# Reading a nanobody interface with a HicB-like antitoxin

The starting design was a nanobody (VHH) directed at a HicB-like antitoxin domain-containing protein from Chroococcales. Computation supplied every structure here and every verdict on whether binding rose, fell or held; nothing was measured.

Target sequence: MPTLPIFFFNMITYIATIHKDKDSDYGVQFYDFPGCISAGESIEEAKMMAKEALIGHINLMVTDGDVIPTPSTLESILKDKDYQDAVAFTTVEISEAILTNENLYVKNM

Starting binder: QVQLVESGGGPVEAGGSLRLSCAASGRTDGIYFMAWFRQAPGKEREFLSVLSWRDGRTSIADSVKGRFTMSRDPAKITVYLQMNGLKPEDTAVYYCAALQERSFRLPWRAENYADWGQGTQVTVSS

Predicted starting complex, target first:
């Protein structure tokens, strides 16, 4: 078998929902990743922090051997009443390469 | 179900510091979030801080940002609230809460938590 050729990895897009209660920061949550949160003082900061949070969370899931869920659609997310009061949404694109956790793969070999 | 026990409250002078602890026991294997709330007399329960258990990330309410810090000891399944620069308006009962199972609920909202500690009183004198 040849060594791994250079692949062009597809991007996978997840949706972050952004919420704000009275006198709070903008809270970020991922419908597909229970327990993955971040926050920002503005919507712009919350969007930026969402990507960092998701990448870190996925790395830990891969390390733990957890299955990474397929992305939910915005339509399905908005059917959940807990998410209907989101004040903003952002997409977070990640490369399929992160799902392999190259550093852990090398260590486990 | 999880049992939560807060400790570390008490009287403190304005400008002082306290460190609250909340130890979780029982069925702790499904905890997604642990959080701190407080309730002053005649007021609704106020969100202070939440910690995501898998990755240790925290979010702090604007009202206490810069003064309060949340942390954890995963070996003891315990979270802490370090409170600095305490003011009389911080006087309240402080509660620990846990959110378990695969929940898509928003962790900064008190109504989404089923498991609560008994609360610990913090009284800040001028």
């Amino acid at each position: 078998m040849p060594t791994l050729p250079i692949f062009f990895f597809n991007m996978i897009t997840y949706i972050a929902t952004i919420h704000k209660d009275k006198d709070s920061d903008y809270g970020v949550q991922f419908y597909d990743f229970p327990g993955c949160i971040s926050a920002g003082e503005s919507i712009e900061e919350a969007k930026m922090m969402a990507k960092e949070a998701l990448i870190g969370h996925i790395n830990l899931m891969v390390t733990d051997g957890d299955v990474i869920p397929t992305p939910s659609t915005l339509e399905s997310i908005l059917k959940d009443k807990d998410y209907q009061d989101a004040v903003a949404f952002t997409t977070v694109e990640i490369s399929e390469a992160i799902l392999t956790n190259e550093n852990l793969y090398v260590k486990n070999m | 179900q999880v049992q939560l026990v807060e400790s570390g409250g008490g009287p403190v002078e304005a400008g002082g510091s306290l460190r609250l602890s909340c130890a979780a026991s029982g069925r702790t294997d499904g905890i997604y979030f642990m959080a701190w709330f407080r309730q002053a007399p005649g007021k609704e329960r106020e969100f202070l801080s939440v910690l995501s258990w898998r990755d240790g990330r925290t979010s702090i309410a604007d009202s206490v940002k810069g003064r309060f810090t949340m942390s954890r000891d995963p070996a003891k399944i315990t979270v802490y609230l370090q409170m600095n620069g305490l003011k009389p308006e911080d006087t309240a009962v402080y509660y620990c809460a846990a959110l378990q199972e695969r929940s898509f609920r928003l962790p900064w909202r008190a109504e989404n938590y089923a498991d609560w500690g008994q609360g610990t009183q913090v009284t800040v004198s001028s």

Numbering runs sequentially along each chain, without an antibody scheme. The binder's CDR1 rested on target P34, G35 and I37, while CDR2 met the helical stretch from target A53 to D64. CDR3 reached across target H19, G27, Q29 and Y83 and paired with D21 and D85. Each variant was compared with the parent sequence, meaning the best design up to that point.

## 1. R57→P

The binder's R57, in CDR2, lay against target A53. Proline was expected to reduce affinity, and no reliable pose emerged. Its ring restricts the backbone, which may have distorted the loop.

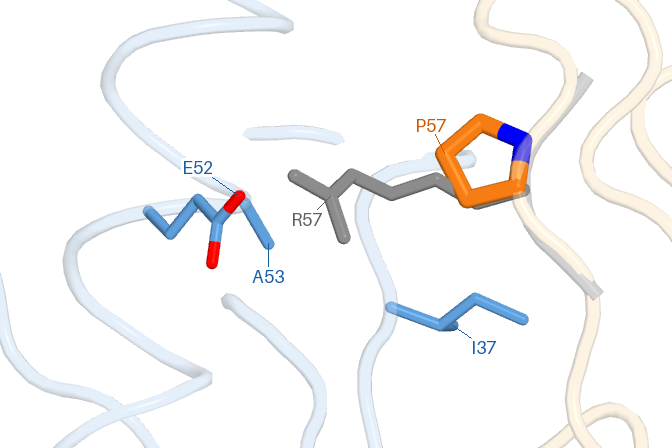
R57→P near target I37, E52 and A53, with the old side chain gray, the new one orange and target residues blue. The close-ups each come from a single predicted structure, whose polar contacts are dashed; a bond that most other predictions lack is treated as absent in the text.

## 2. R54→K

In CDR2, R54 leaned on target H57, L60 and M61 and formed salt bridges with D64 and D66. Lysine was expected to preserve affinity. It kept all those contacts, suggesting that either long, positive side chain could serve.

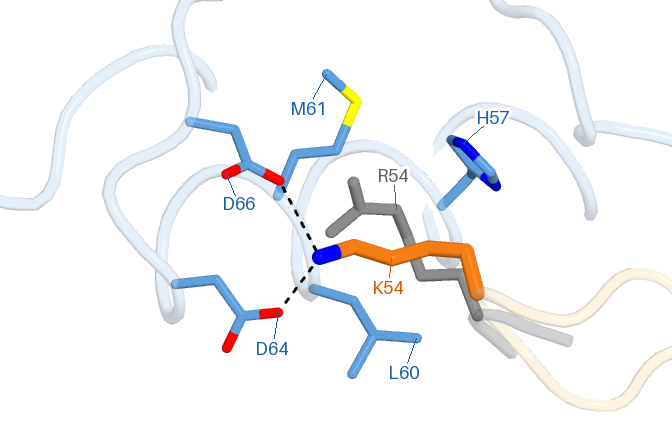
R54→K beside target H57, L60, M61, D64 and D66.

## 3. S52→R

CDR2's S52 hydrogen-bonded to the backbone of target G35 and touched I37. A large drop in affinity was expected with arginine, and the complex could not be modelled confidently. There was probably too little room so near the target backbone.

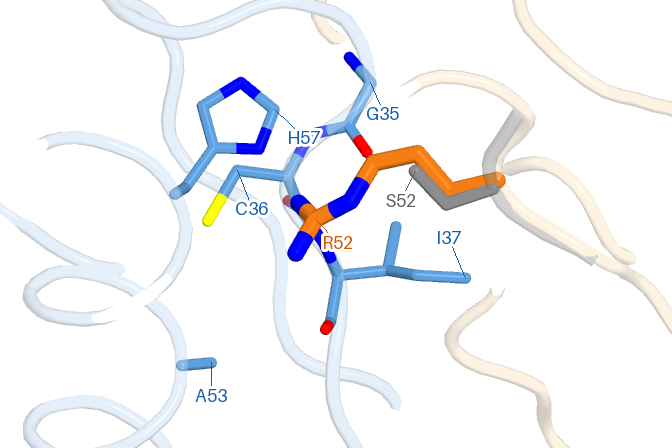
S52→R laid onto the parent's pose, near target G35, I37 and H57.

## 4. W108→T

W108, in CDR3, covered target H19 and G27. Threonine was expected to reduce affinity sharply and gave no dependable pose. Glycine leaves an open patch that a broad ring can cover, and threonine was presumably too small.

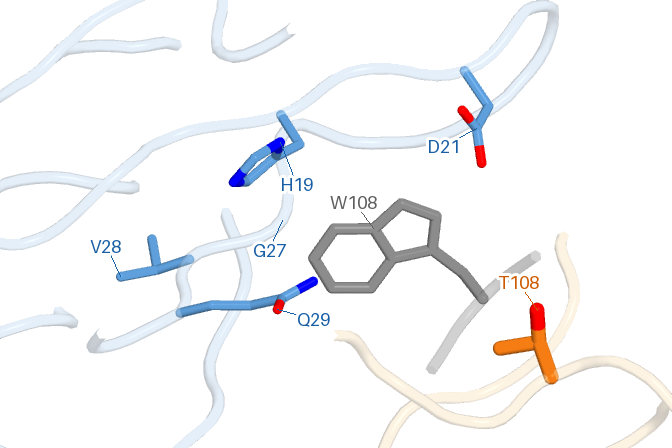
W108→T near target H19, G27 and Q29.

## 5. R109→N

CDR3's R109 made salt bridges with target D21 and D85. With asparagine, expected affinity fell steeply and the binder's placement became uncertain. A short, neutral side chain likely could not hold both aspartates.

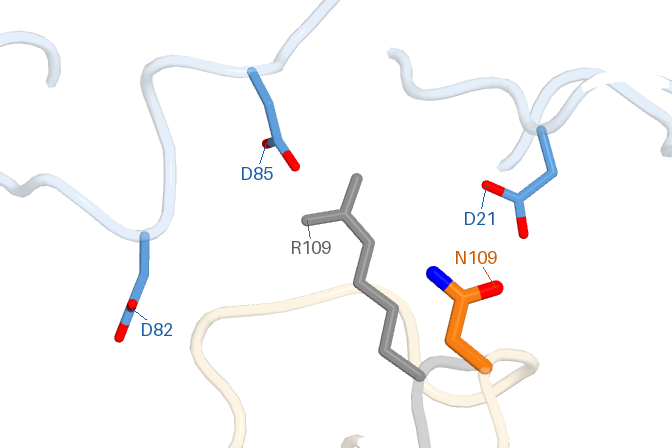
R109→N near target D21, D82 and D85.

## 6. S52→Q

This variant put glutamine in place of the serine bonded to target G35. It was expected to reduce affinity greatly, again without a trustworthy pose. Since a neutral replacement fared like arginine, size seemed the likelier problem than charge.

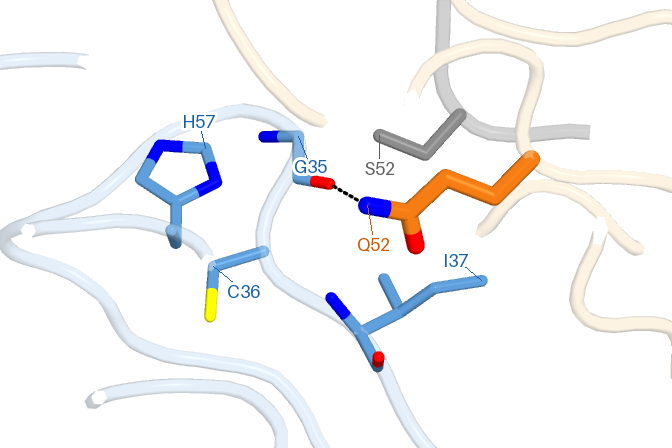
S52→Q near target G35, I37 and H57.

## 7. F104→L

In CDR3, F104 nestled against target Y31, P34 and Y83, its backbone hydrogen-bonding to Y83. Expected affinity was essentially unchanged with leucine. The same contacts survived, so an aromatic ring appeared dispensable.

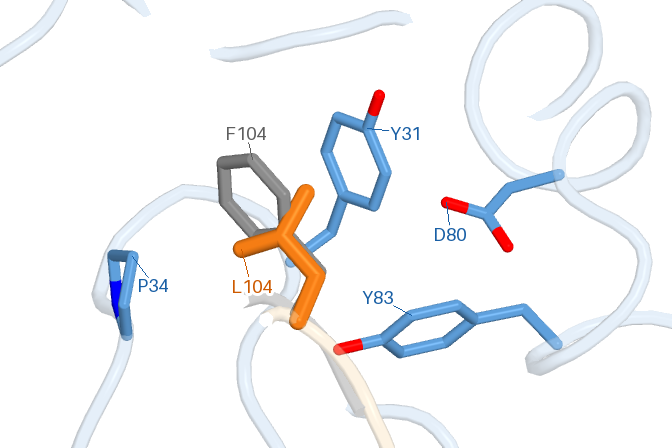
F104→L among target Y31, P34 and Y83.

## 8. F104→R

Arginine was tried at the same site among target Y31, P34 and Y83. It was expected to enhance affinity, and this variant became the parent sequence.

R104 kept the contacts with both tyrosines and added a hydrogen bond to the target Y31 backbone. Binder L106 and N112 also gained hydrogen bonds to target D82. Arginine's stem probably supplied the packing, while its tip offered a bond that phenylalanine and leucine could not.

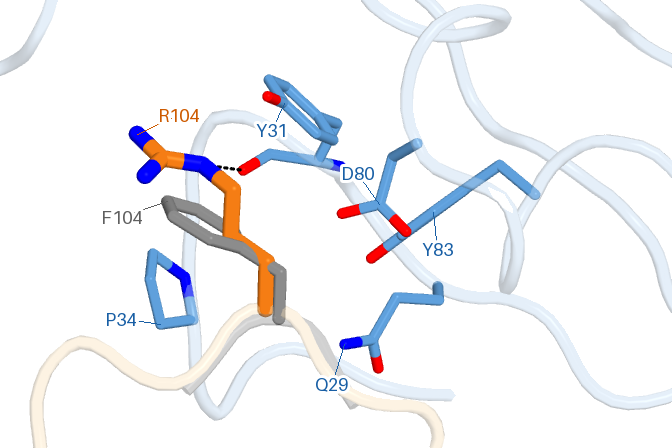
F104→R near target Q29, Y31, P34 and Y83.

## 9. R109→K + N112→E

In the parent's CDR3, R109 engaged target D21, D85 and the D82 backbone, and N112 hydrogen-bonded to D82. Together the mutations were expected to reduce affinity severely.

K109 retained only the D85 salt bridge, and E112 brought negative charge close to target D82. Lost bonds and repulsion were both plausible causes, but their shares could not be separated.

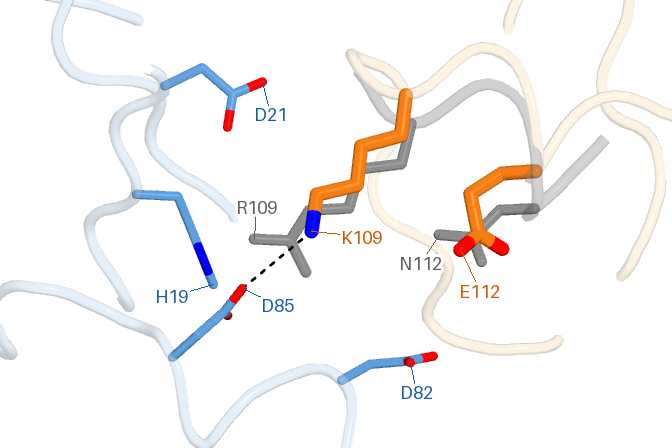
R109→K + N112→E near target D21, D82 and D85.

## 10. R57→N + W108→R

Binder R57 touched target A53 and, in this parent, paired with E52, while W108 lay over target H19 and G27. This combination was expected to reduce affinity.

N57 only grazed target I37 and A53. R108 found a salt bridge with target D25 and stayed on G27 but left H19. The new charge pair apparently did not offset the losses, for which either mutation could have been responsible.

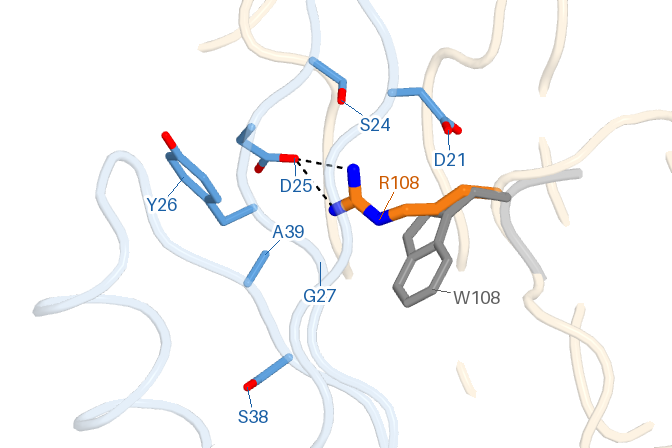
W108→R near target D21, D25 and G27.

## 11. P107→D

CDR3's P107 made only glancing contact with target Q29 and I37. Aspartate was expected to reduce affinity substantially. It hydrogen-bonded to Q29, but the backbones of binder R105 and L106 lost their bonds to target Q29 and D82. Proline may have mattered mainly by shaping the loop.

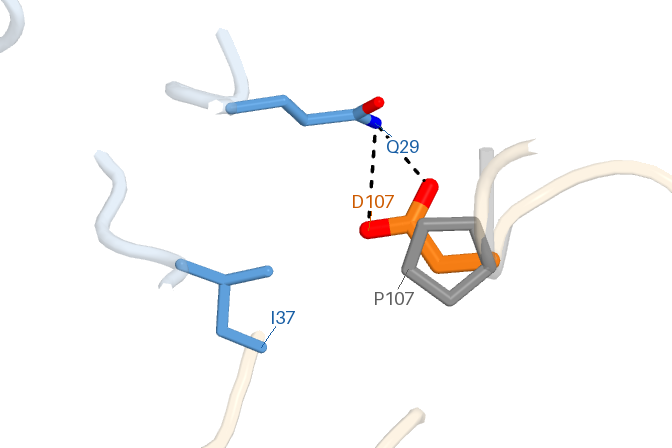
P107→D beside target Q29 and I37.

## 12. R54→G

Here glycine replaced the arginine spanning target H57, L60, M61, D64 and D66. Lower affinity was expected. Only a faint contact with L60 remained, consistent with this site favoring the reach and charge that lysine had preserved.

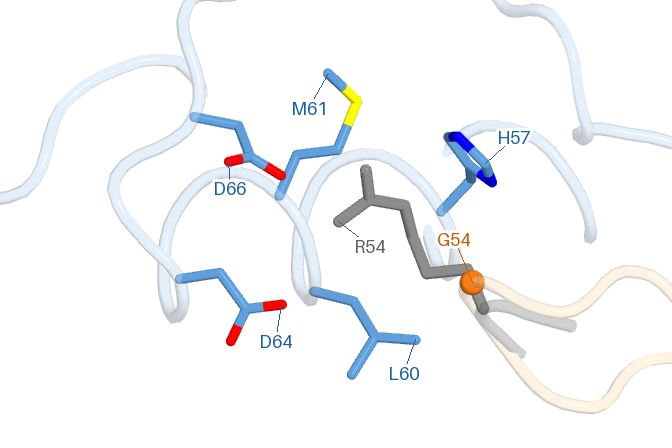
R54→G near target H57, L60, M61, D64 and D66.

## 13. F33→Y

F33, in CDR1, sat on target G35 and I37. Tyrosine was expected to leave affinity about the same, so it was not carried forward. It kept the packing and added hydrogen bonds to target Q29 and the G35 backbone. The contacts did not explain why this brought no clear gain.

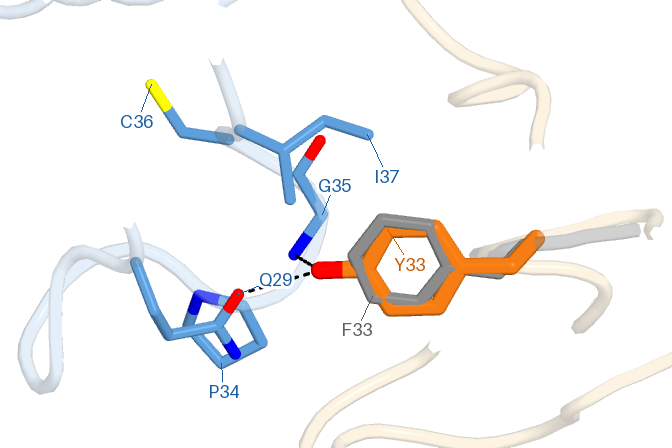
F33→Y near target Q29, G35 and I37.

## 14. W108→L

Leucine took the place of the tryptophan over target H19 and G27. The mutation was expected to reduce affinity. L108 merely brushed target D21 and S24, and binder R105, L106 and R109 each lost a hydrogen bond. Hydrophobicity alone seemed insufficient without the broad, flat ring.

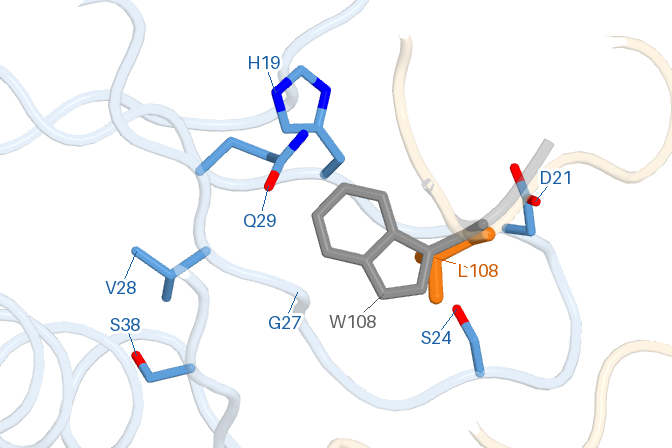
W108→L near target H19, D21, S24 and G27.

## 15. R109→F

Phenylalanine replaced the arginine linking target D21, D85 and the D82 backbone. Affinity was expected to decline. F109 found no lasting partner, and binder L106 and N112 lost their bonds to target D82. This acidic patch appeared to call for arginine's charge and multiple hydrogen-bond donors.

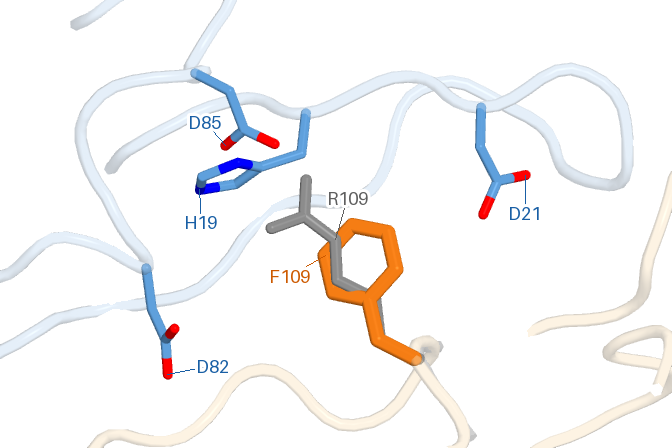
R109→F near target D21, D82 and D85.

## 16. S103→G

S103, in CDR3, scarcely reached target P34. Glycine was expected to enhance affinity and joined R104 in the parent sequence.

The backbones of both G103 and R104 now hydrogen-bonded to target Q29, and binder P107 settled against target I37. Removing the side chain probably let the loop adopt a closer-fitting shape.

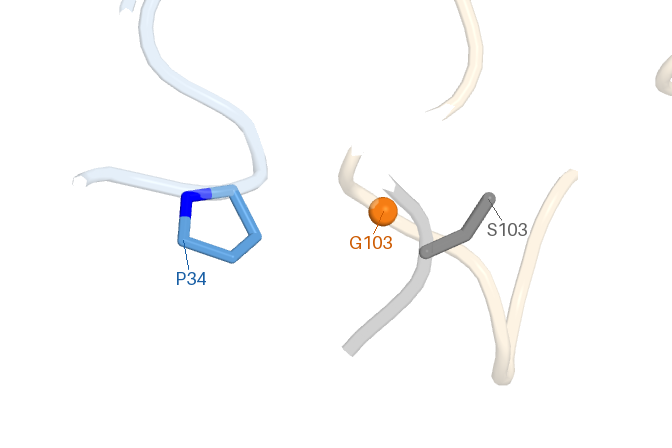
S103→G beside target P34.

## 17. R54→K + D55→Y

In CDR2, R54 contacted target H57, L60, M61, D64 and D66, while D55 hydrogen-bonded to H57. The pair was expected to enhance affinity, and both mutations entered the parent sequence.

Y55 took over the packing against target H57, L60 and M61 and hydrogen-bonded to D64 and D66. K54 kept just the D66 salt bridge. Lysine alone had been neutral in an earlier parent, pointing toward tyrosine as the source of the gain, though the two may have cooperated.

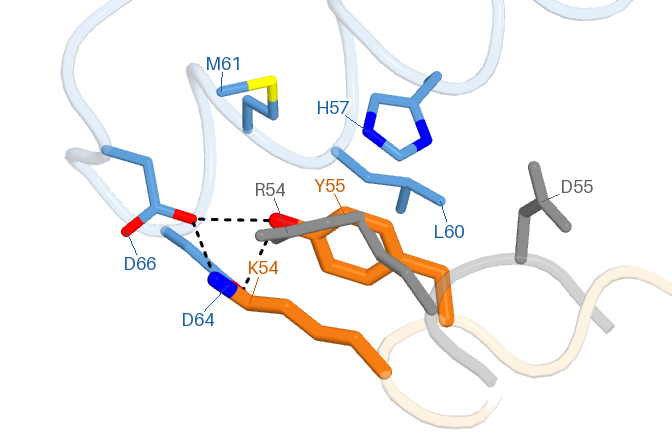
R54→K + D55→Y against target H57, L60, M61, D64 and D66.

## 18. G103→L

The binder's G103 bonded to target Q29 through its backbone. Leucine was expected to reduce affinity. It made no persistent contact, and neighboring R104 lost its packing against target P34. As the comparison with serine had suggested, this position seemed to benefit from backbone freedom.

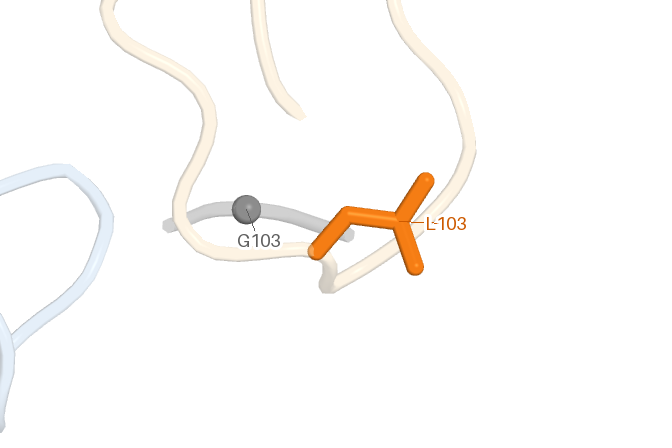
G103→L, with the previous binder laid onto the new pose and no target residue close enough to draw.

## 19. Y55→N

Binder Y55 covered target H57, L60 and M61 and bonded to D64 and D66. A reduction in affinity was expected with asparagine. Like the original aspartate, N55 only hydrogen-bonded to H57. With K54 held constant, this supported a role for tyrosine's ring and hydroxyl beyond simply removing a negative charge.

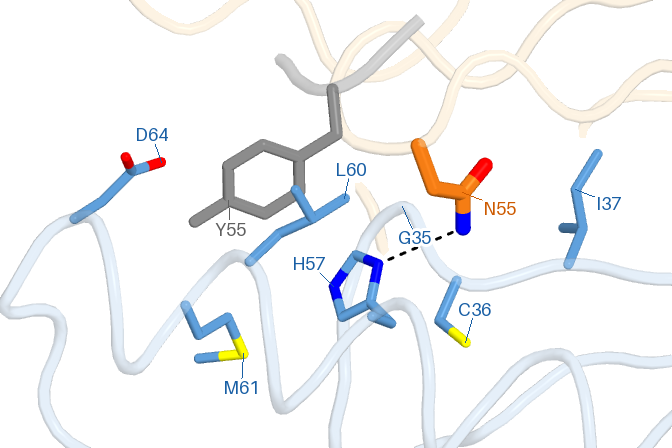
Y55→N near target H57, L60, M61 and D64.

## The resulting design and the target's preferences

The best design was variant 17, carrying R54→K + D55→Y + S103→G + F104→R. Its interface was modelled confidently, and it was expected to enhance affinity greatly over the starting design.

Final binder: QVQLVESGGGPVEAGGSLRLSCAASGRTDGIYFMAWFRQAPGKEREFLSVLSWKYGRTSIADSVKGRFTMSRDPAKITVYLQMNGLKPEDTAVYYCAALQERGRRLPWRAENYADWGQGTQVTVSS

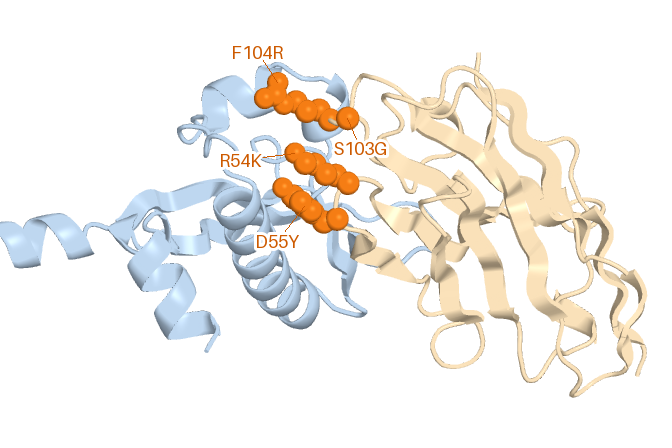
The whole final complex, with the target pale blue, the binder pale orange and side chains that differ from the start as orange spheres.

In CDR3, the predictions favored glycine at 103 for backbone bonding to target Q29, arginine at 104 against target Y31, and proline at 107. They also favored tryptophan at 108 over target H19 and G27, and arginine at 109 between target D21 and D85.

In CDR2, they favored a small serine at 52 beside target G35, arginine retained at 57, and a long positive residue at 54 near target D66. At 55 they preferred tyrosine, which met both the hydrophobic and acidic parts of the target helix. In CDR1, either phenylalanine or tyrosine suited position 33.

The predictions argued against bulk at binder positions 52 and 103, proline at 57, aspartate at 107, and replacing W108 or R109. Negative charge near target D82 was also suspect, although it was never tested alone.